The target is a sulfurtransferase of the TusA family from the Terrabacteria group.

Target sequence: MTGMTGSPPRILDLRGVGCPLNYVKCRVALDRAAPGERIEMWLDHGEPEENVPRSCEEDGIPVLLVEDSAQGYVRVVVERSEGS

Starting nanobody, numbered sequentially along the chain: EVQLVESGGGLVQPGGSLRLSCAASGSISRIINMAWYRQAPGKGRELVAGISSGGNTLYADSVKGRFTISRDNAKNTLYLQMNSLRPEDTAVYYCAFRLRRRGSPGARTYWGQGTLVTVSS

Backbone model:
């Protein structure tokens, strides 16, 4: 992940975690985050990369980035919204 | 099907400004996020800026404070205002829209063909 410096998001490694547990873990991490804080998830290709960002958008969780990494996983950056 | 058309690229002097546009047409389903990427000669494609469906923004450190991503929801158009341009900003700029798939789970990313920005004196 180049170009994402300064105040980098917290990493949540969800490789090897299938749906829907990966999304549950995403929501738990966001609930523990401060409002406005960002979390970078690392997801497997396939169902996780397609479904987790969609579930976030459906639930009103901002999706800021979905990007392939050179290491073969997908980076997804989301933001804890002000309300919970 | 969705098509993305970038415009606004060109030749500009260092310190100048350009505004890129990315117009989406076709069957535009619900947008998950949109982003601008760039690719300089001999380098990989890199993120420039992203914007969520609700308007939250994210910038690469190299452009923060100089570039502004925005969108016009009514026109399904994404913008990138580029100020204080430098020679190292020279690249082909691509827009990407990530849309929910209609009638099925998941999402799909659409890419434009790119618009060239050259910053040179």
């Amino acid at each position: 992940m180049t170009g994402m410096t300064g105040s980098p998001p917290r990493i949540l490694d969800l490789r090897g975690v299938g749906c829907p547990l990966n999304y549950v873990k995403c929501r738990v991490a966001l609930d523990r985050a401060a409002p406005g804080e960002r979390i970078e998830m690392w997801l497997d290709h396939g169902e996780p990369e397609e479904n987790v960002p969609r579930s976030c958008e459906e639930d009103g969780i901002p999706v800021l980035l979905v990007e392939d990494s050179a290491q073969g996983y997908v980076r997804v950056v989301v933001e804890r919204s002000e309300g919970s | 099907e969705v098509q993305l058309v970038e415009s606004g690229g060109g030749l500009v002097q260092p310190g100048g400004s350009l505004r890129l546009s990315c117009a989406a047409s076709g069957s535009i389903s619900r947008i998950i996020n949109m982003a601008w990427y760039r690719q300089a000669p001999g380098k990989g494609r890199e993120l420039v800026a992203g914007i969520s469906s609700g308007g939250n923004t994210l910038y690469a450190d190299s452009v923060k404070g100089r570039f502004t991503i925005s969108r016009d929801n009514a026109k399904n158009t994404l913008y990138l205002q580029m100020n204080s341009l430098r020679p190292e900003d020279t690249a082909v700029y691509y827009c990407a829209f990530r849309l929910r798939r209609r009638g099925s789970p998941g999402a799909r990313t659409y890419w434009g063909q790119g618009t060239l920005v050259t910053v040179s004196s």

All structures and binding effects described here are computed predictions, not experimental measurements.

The first variant carries R98→D in CDR3, where the arginine rests against target V66. Once this edit is in the sequence, predicted affinity is much lower. No reliable binding pose emerges, possibly because a negative charge is poorly tolerated near the target's glutamate-rich surface. The starting design remains the parent sequence.

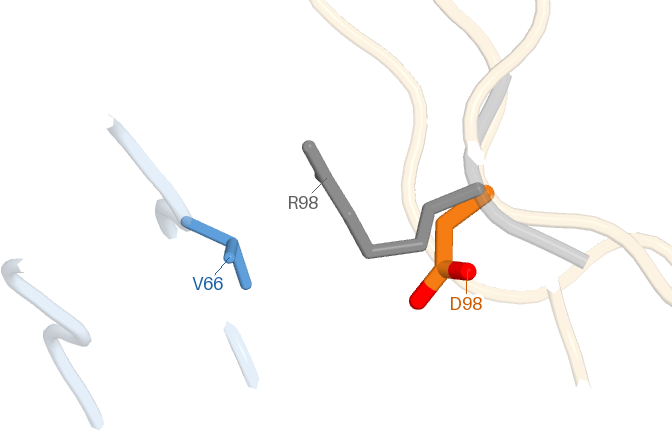
R98→D overlaid on the parent pose near target V66, with the old side chain gray, the new one orange and the target blue. The close-ups each come from a single predicted structure, whose polar contacts are dashed; the description keeps to bonds found in a majority of the models.

S104→E alters a CDR3 serine that has no persistent contact with the target. Its predicted consequence for complex formation is a large gain, and the variant becomes the parent sequence. The glutamate has no steady partner either, but binder Y37 now meets target E67, and binder N33 and R98 hydrogen-bond to the backbones of target L64 and E49, respectively. The benefit appears indirect, perhaps arising from a change in loop conformation.

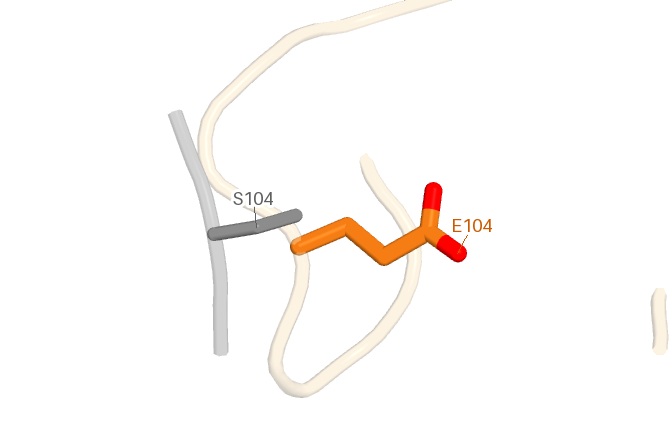
S104→E, with no target residue near enough to be drawn.

In CDR1, N33→P replaces an asparagine that lies against target V63 and hydrogen-bonds to the L64 backbone. The edit is a predicted gain for binding and is carried forward. Proline spreads across target V63, L65 and V66, suggesting that a rigid nonpolar ring suits this hydrophobic stretch. Binder S52 also reaches target L64, and binder R100 and A107 engage target E50, while some contacts with target E49, P53 and E57 are lost.

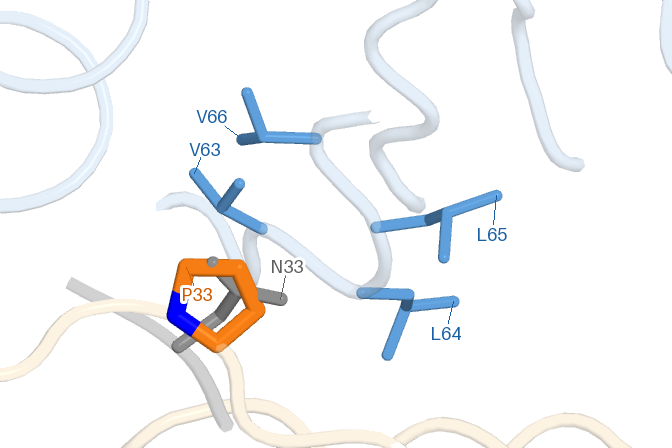
N33→P beside target V63, L64, L65 and V66.

L58→W exchanges a CDR2 leucine that sits against target L64. With tryptophan in place, modelled affinity falls sharply, and the parent sequence keeps leucine. The variant has no dependable pose. The indole ring may be too bulky for a site where leucine meets leucine.

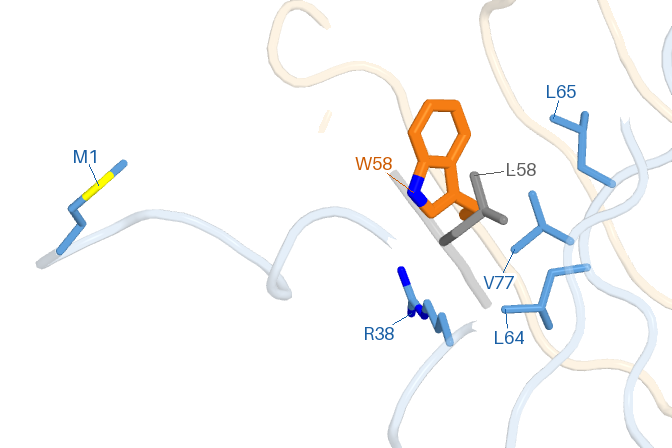
L58→W with target R38, L64, L65 and V77.

I51→L moves the branch point of a CDR2 side chain that only grazes target V63 and L64. The computed effect on complex formation is a large loss, with no well-defined pose. Such marginal contacts do not explain the result, though isoleucine may support the shape of CDR2 from within the nanobody.

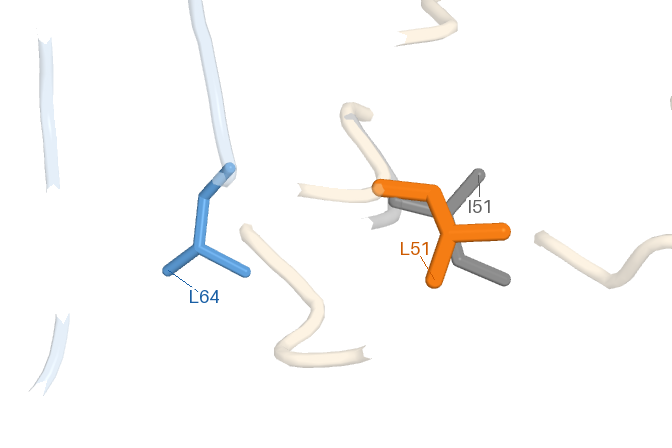
I51→L overlaid on the parent pose near target L64.

N56→S shortens a CDR2 residue that contacts target P62 and hydrogen-bonds to target E79. This edit is a predicted loss for binding. Serine only brushes target P62, L64 and E79, and the salt bridge from binder R30 to target E57 disappears. Although still polar, the side chain is probably too short to maintain the hydrogen bond.

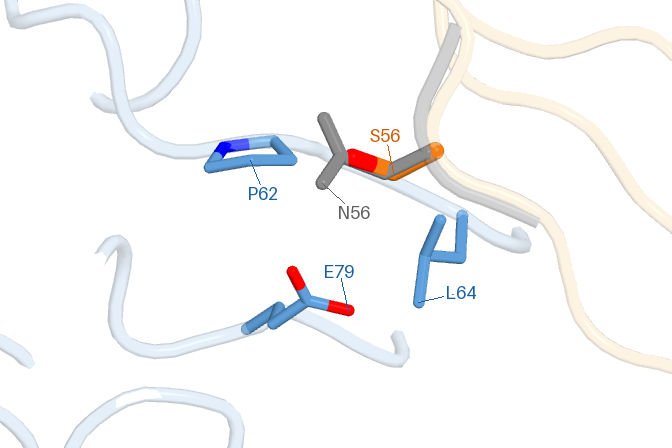
N56→S with target P62, L64 and E79.

R100→N removes a CDR3 charge that pairs with target E50 but also lies near the positive target R54. Once asparagine is present, expected affinity is about the same, and the parent sequence is retained. N100 makes only glancing contact with target E50, and the binder loses its R30 salt bridge to target E57 and its S52 contact with target L64. Relief of repulsion may offset the lost attractions.

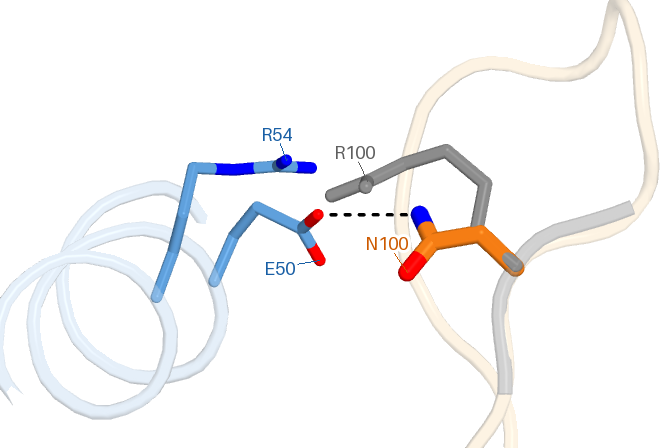
R100→N near target E50 and R54.

I32→Y places an aromatic ring in CDR1, where isoleucine touches target E57 and V63. The predicted consequence for the complex is a loss. Tyrosine retains only the E57 contact, while binder P33 loses target L65 and V66 and binder R30 loses its salt bridge. The larger ring seems to unsettle CDR1 packing, outweighing a regained hydrogen bond from binder R98 to the target E49 backbone.

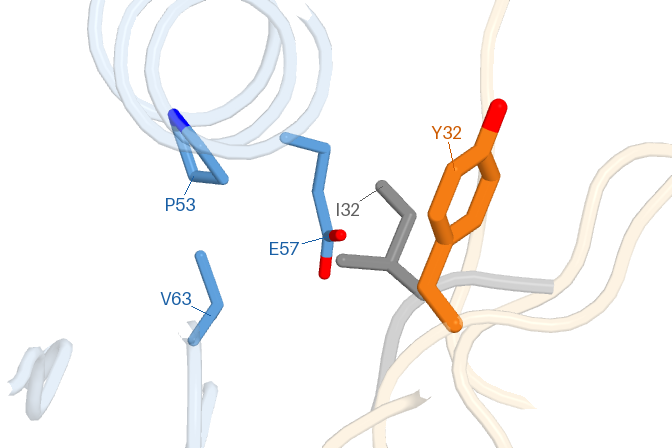
I32→Y with target P53, E57 and V63.

A35→I enlarges a CDR1 residue that scarcely reaches target L65. The edit is a large loss for modelled binding. Isoleucine does press against L65, but the pose shifts, breaking the binder's R30 salt bridge and its S52 contact with target L64. The added bulk probably makes a local contact at the expense of the wider fit.

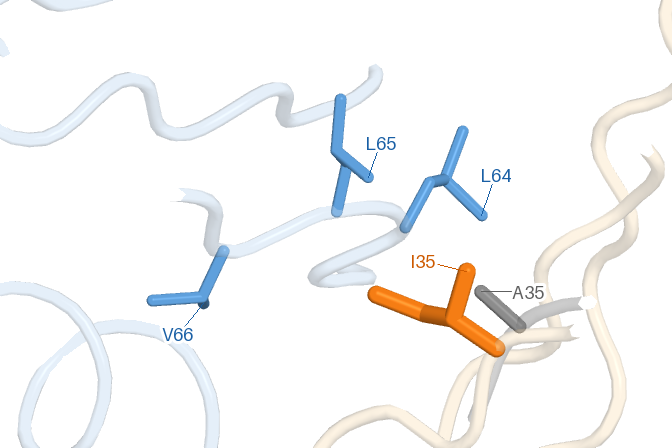
A35→I beside target L64, L65 and V66.

N56→P returns to the CDR2 asparagine that engages target P62 and E79. With proline in the sequence, predicted affinity is lower. The P62 contact survives, but proline cannot donate a hydrogen bond to E79. Serine also loses this bond, which points to it as the likely advantage of asparagine.

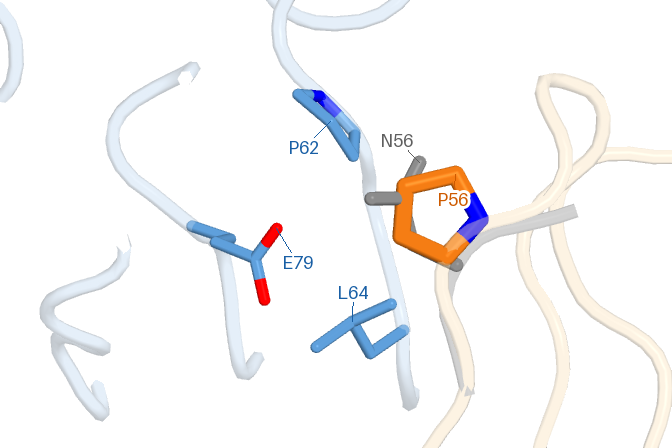
N56→P with target P62, L64 and E79.

S52→L replaces a small CDR2 residue lying against target P62 and L64. The computed consequence for complex formation is a large loss. No credible pose is found, suggesting that there is too little room for leucine, even beside nonpolar partners.

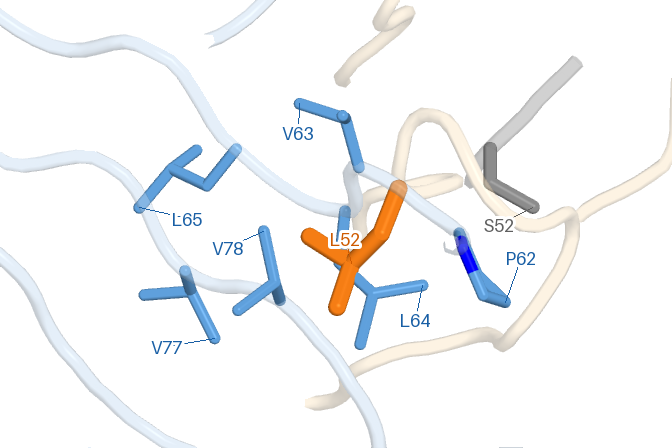
S52→L overlaid on the parent pose near target P62, V63, L64 and V77.

L58→F puts a phenyl ring where the binder's leucine meets target L64. The edit is a major predicted loss for binding and leaves the pose unresolved. As with tryptophan, hydrophobic character alone appears insufficient, and a flat ring may fit poorly here.

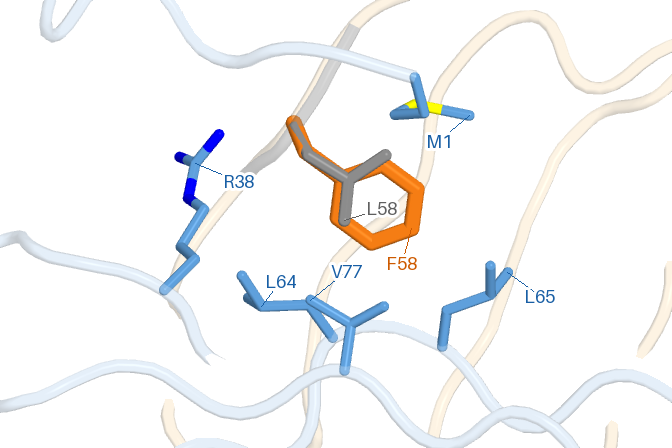
L58→F overlaid on the parent pose near target R38, L64 and V77.

L58→Q gives that same contact with target L64 a polar side chain closer to leucine in size. Once glutamine is in place, expected affinity is far lower, again without a reliable pose. Taken together, the variants at this position suggest a need for both the shape and the nonpolar surface of leucine.

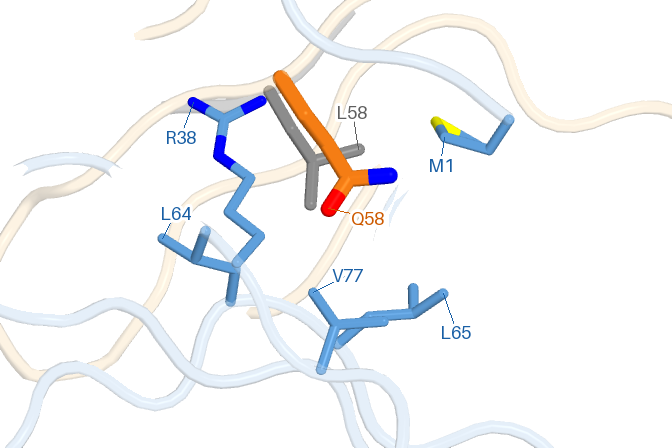
L58→Q overlaid on the parent pose near target R38, L64 and V77.

I51→F enlarges the CDR2 isoleucine at the fringe of target V63 and L64. The modelled effect on the complex is a large loss, and the binder cannot be placed with confidence. Because leucine fares similarly, the β-branched shape of isoleucine may matter structurally, although target contacts do not establish this.

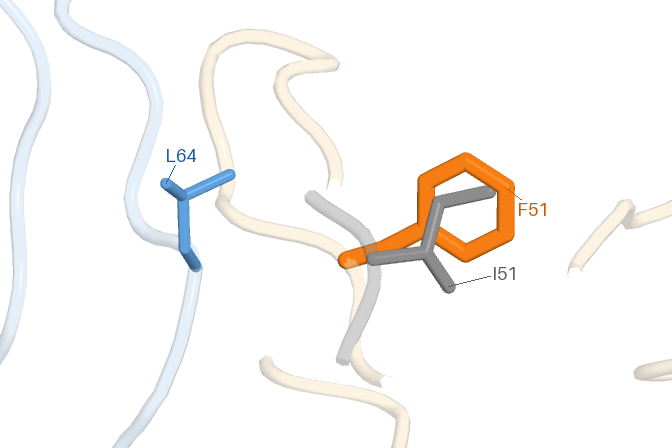
I51→F overlaid on the parent pose near target L64.

S52→M introduces a long, flexible side chain where the binder's serine meets target P62 and L64. This edit is a large predicted loss for binding, with no settled pose. Unbranched methionine shares the outcome of leucine, so size is the more likely constraint.

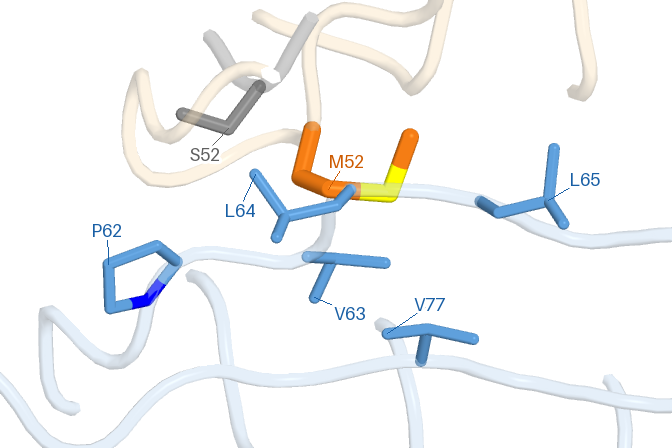
S52→M overlaid on the parent pose near target P62, V63, L64 and V77.

G50→I adds a branched side chain to a CDR2 glycine in faint contact with target L64. With this edit present, computed affinity drops steeply, and no trustworthy pose remains. Glycine probably leaves the space that the target strand needs to approach closely.

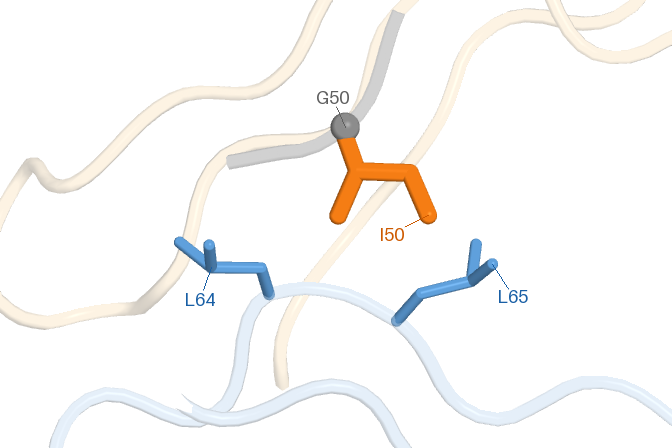
G50→I overlaid on the parent pose near target L64 and L65.

R98→N replaces the CDR3 arginine, which in the current parent sequence touches target V66 and forms a salt bridge with target E49. The predicted consequence for complex formation is a gain, and the edit is kept. Asparagine preserves the V66 contact, while binder R30, I32 and N56 gain packing against target E57, P53 and L64, respectively. The E49 salt bridge is lost, as are a salt bridge from binder R100 and a hydrogen bond from binder A107, both to target E50. A smaller neutral residue may let the surfaces settle together without the repulsion expected of aspartate, although aspartate was tested in a different parent sequence.

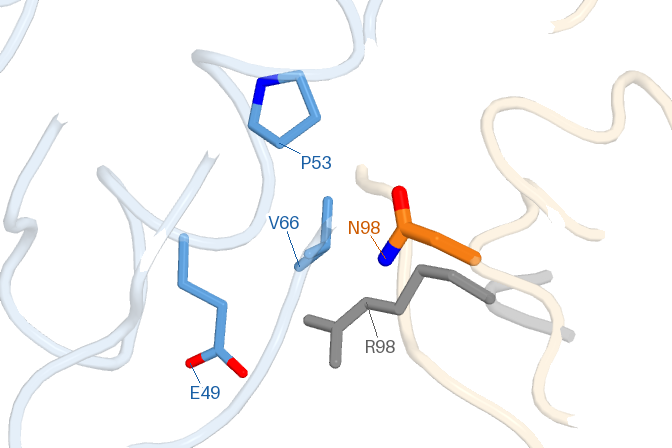
R98→N with target E49, P53 and V66.

The best design overall combines N33→P, R98→N and S104→E. It has a confidently modelled interface and is predicted to bind far better than the starting nanobody.

Final sequence: EVQLVESGGGLVQPGGSLRLSCAASGSISRIIPMAWYRQAPGKGRELVAGISSGGNTLYADSVKGRFTISRDNAKNTLYLQMNSLRPEDTAVYYCAFNLRRRGEPGARTYWGQGTLVTVSS

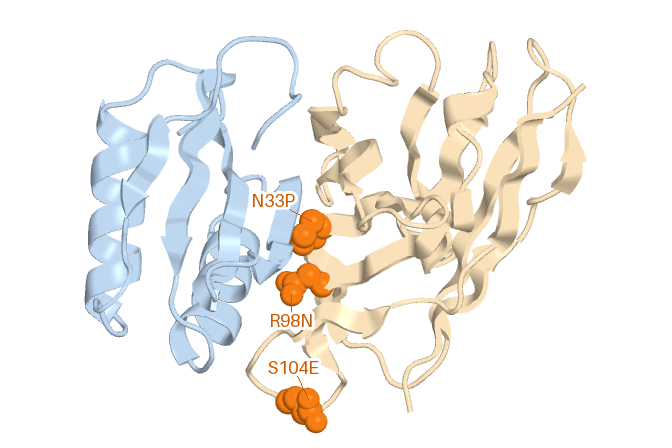
The final complex, with the target pale blue, the binder pale orange and the side chains changed from the start shown as orange spheres.

The predictions favor a binder that fits closely around the target's hydrophobic stretch from P62 to V66. On the binder, this means nonaromatic, nonpolar side chains at I32, P33 and L58, supported by framework L47, and a compact neutral residue at 98 against target V66. Polar contacts surround this core. Binder N56 supplies an amide for target E79, binder R30 and S53 engage target E57, and binder Y37 hydrogen-bonds to target E67. Glutamate at binder position 104 and isoleucine at 51 are also favored, apparently for indirect reasons, whereas position 100 tolerates the change to asparagine.

The predictions disfavor added bulk at binder A35, G50 and S52, aromatic rings at 32, 51 and 58, glutamine at 58, and loss of the hydrogen bond at 56. Aspartate at 98 is also disfavored, at least in the starting design. On this surface, preserving the close overall fit appears to matter more than adding hydrophobic bulk or keeping every salt bridge.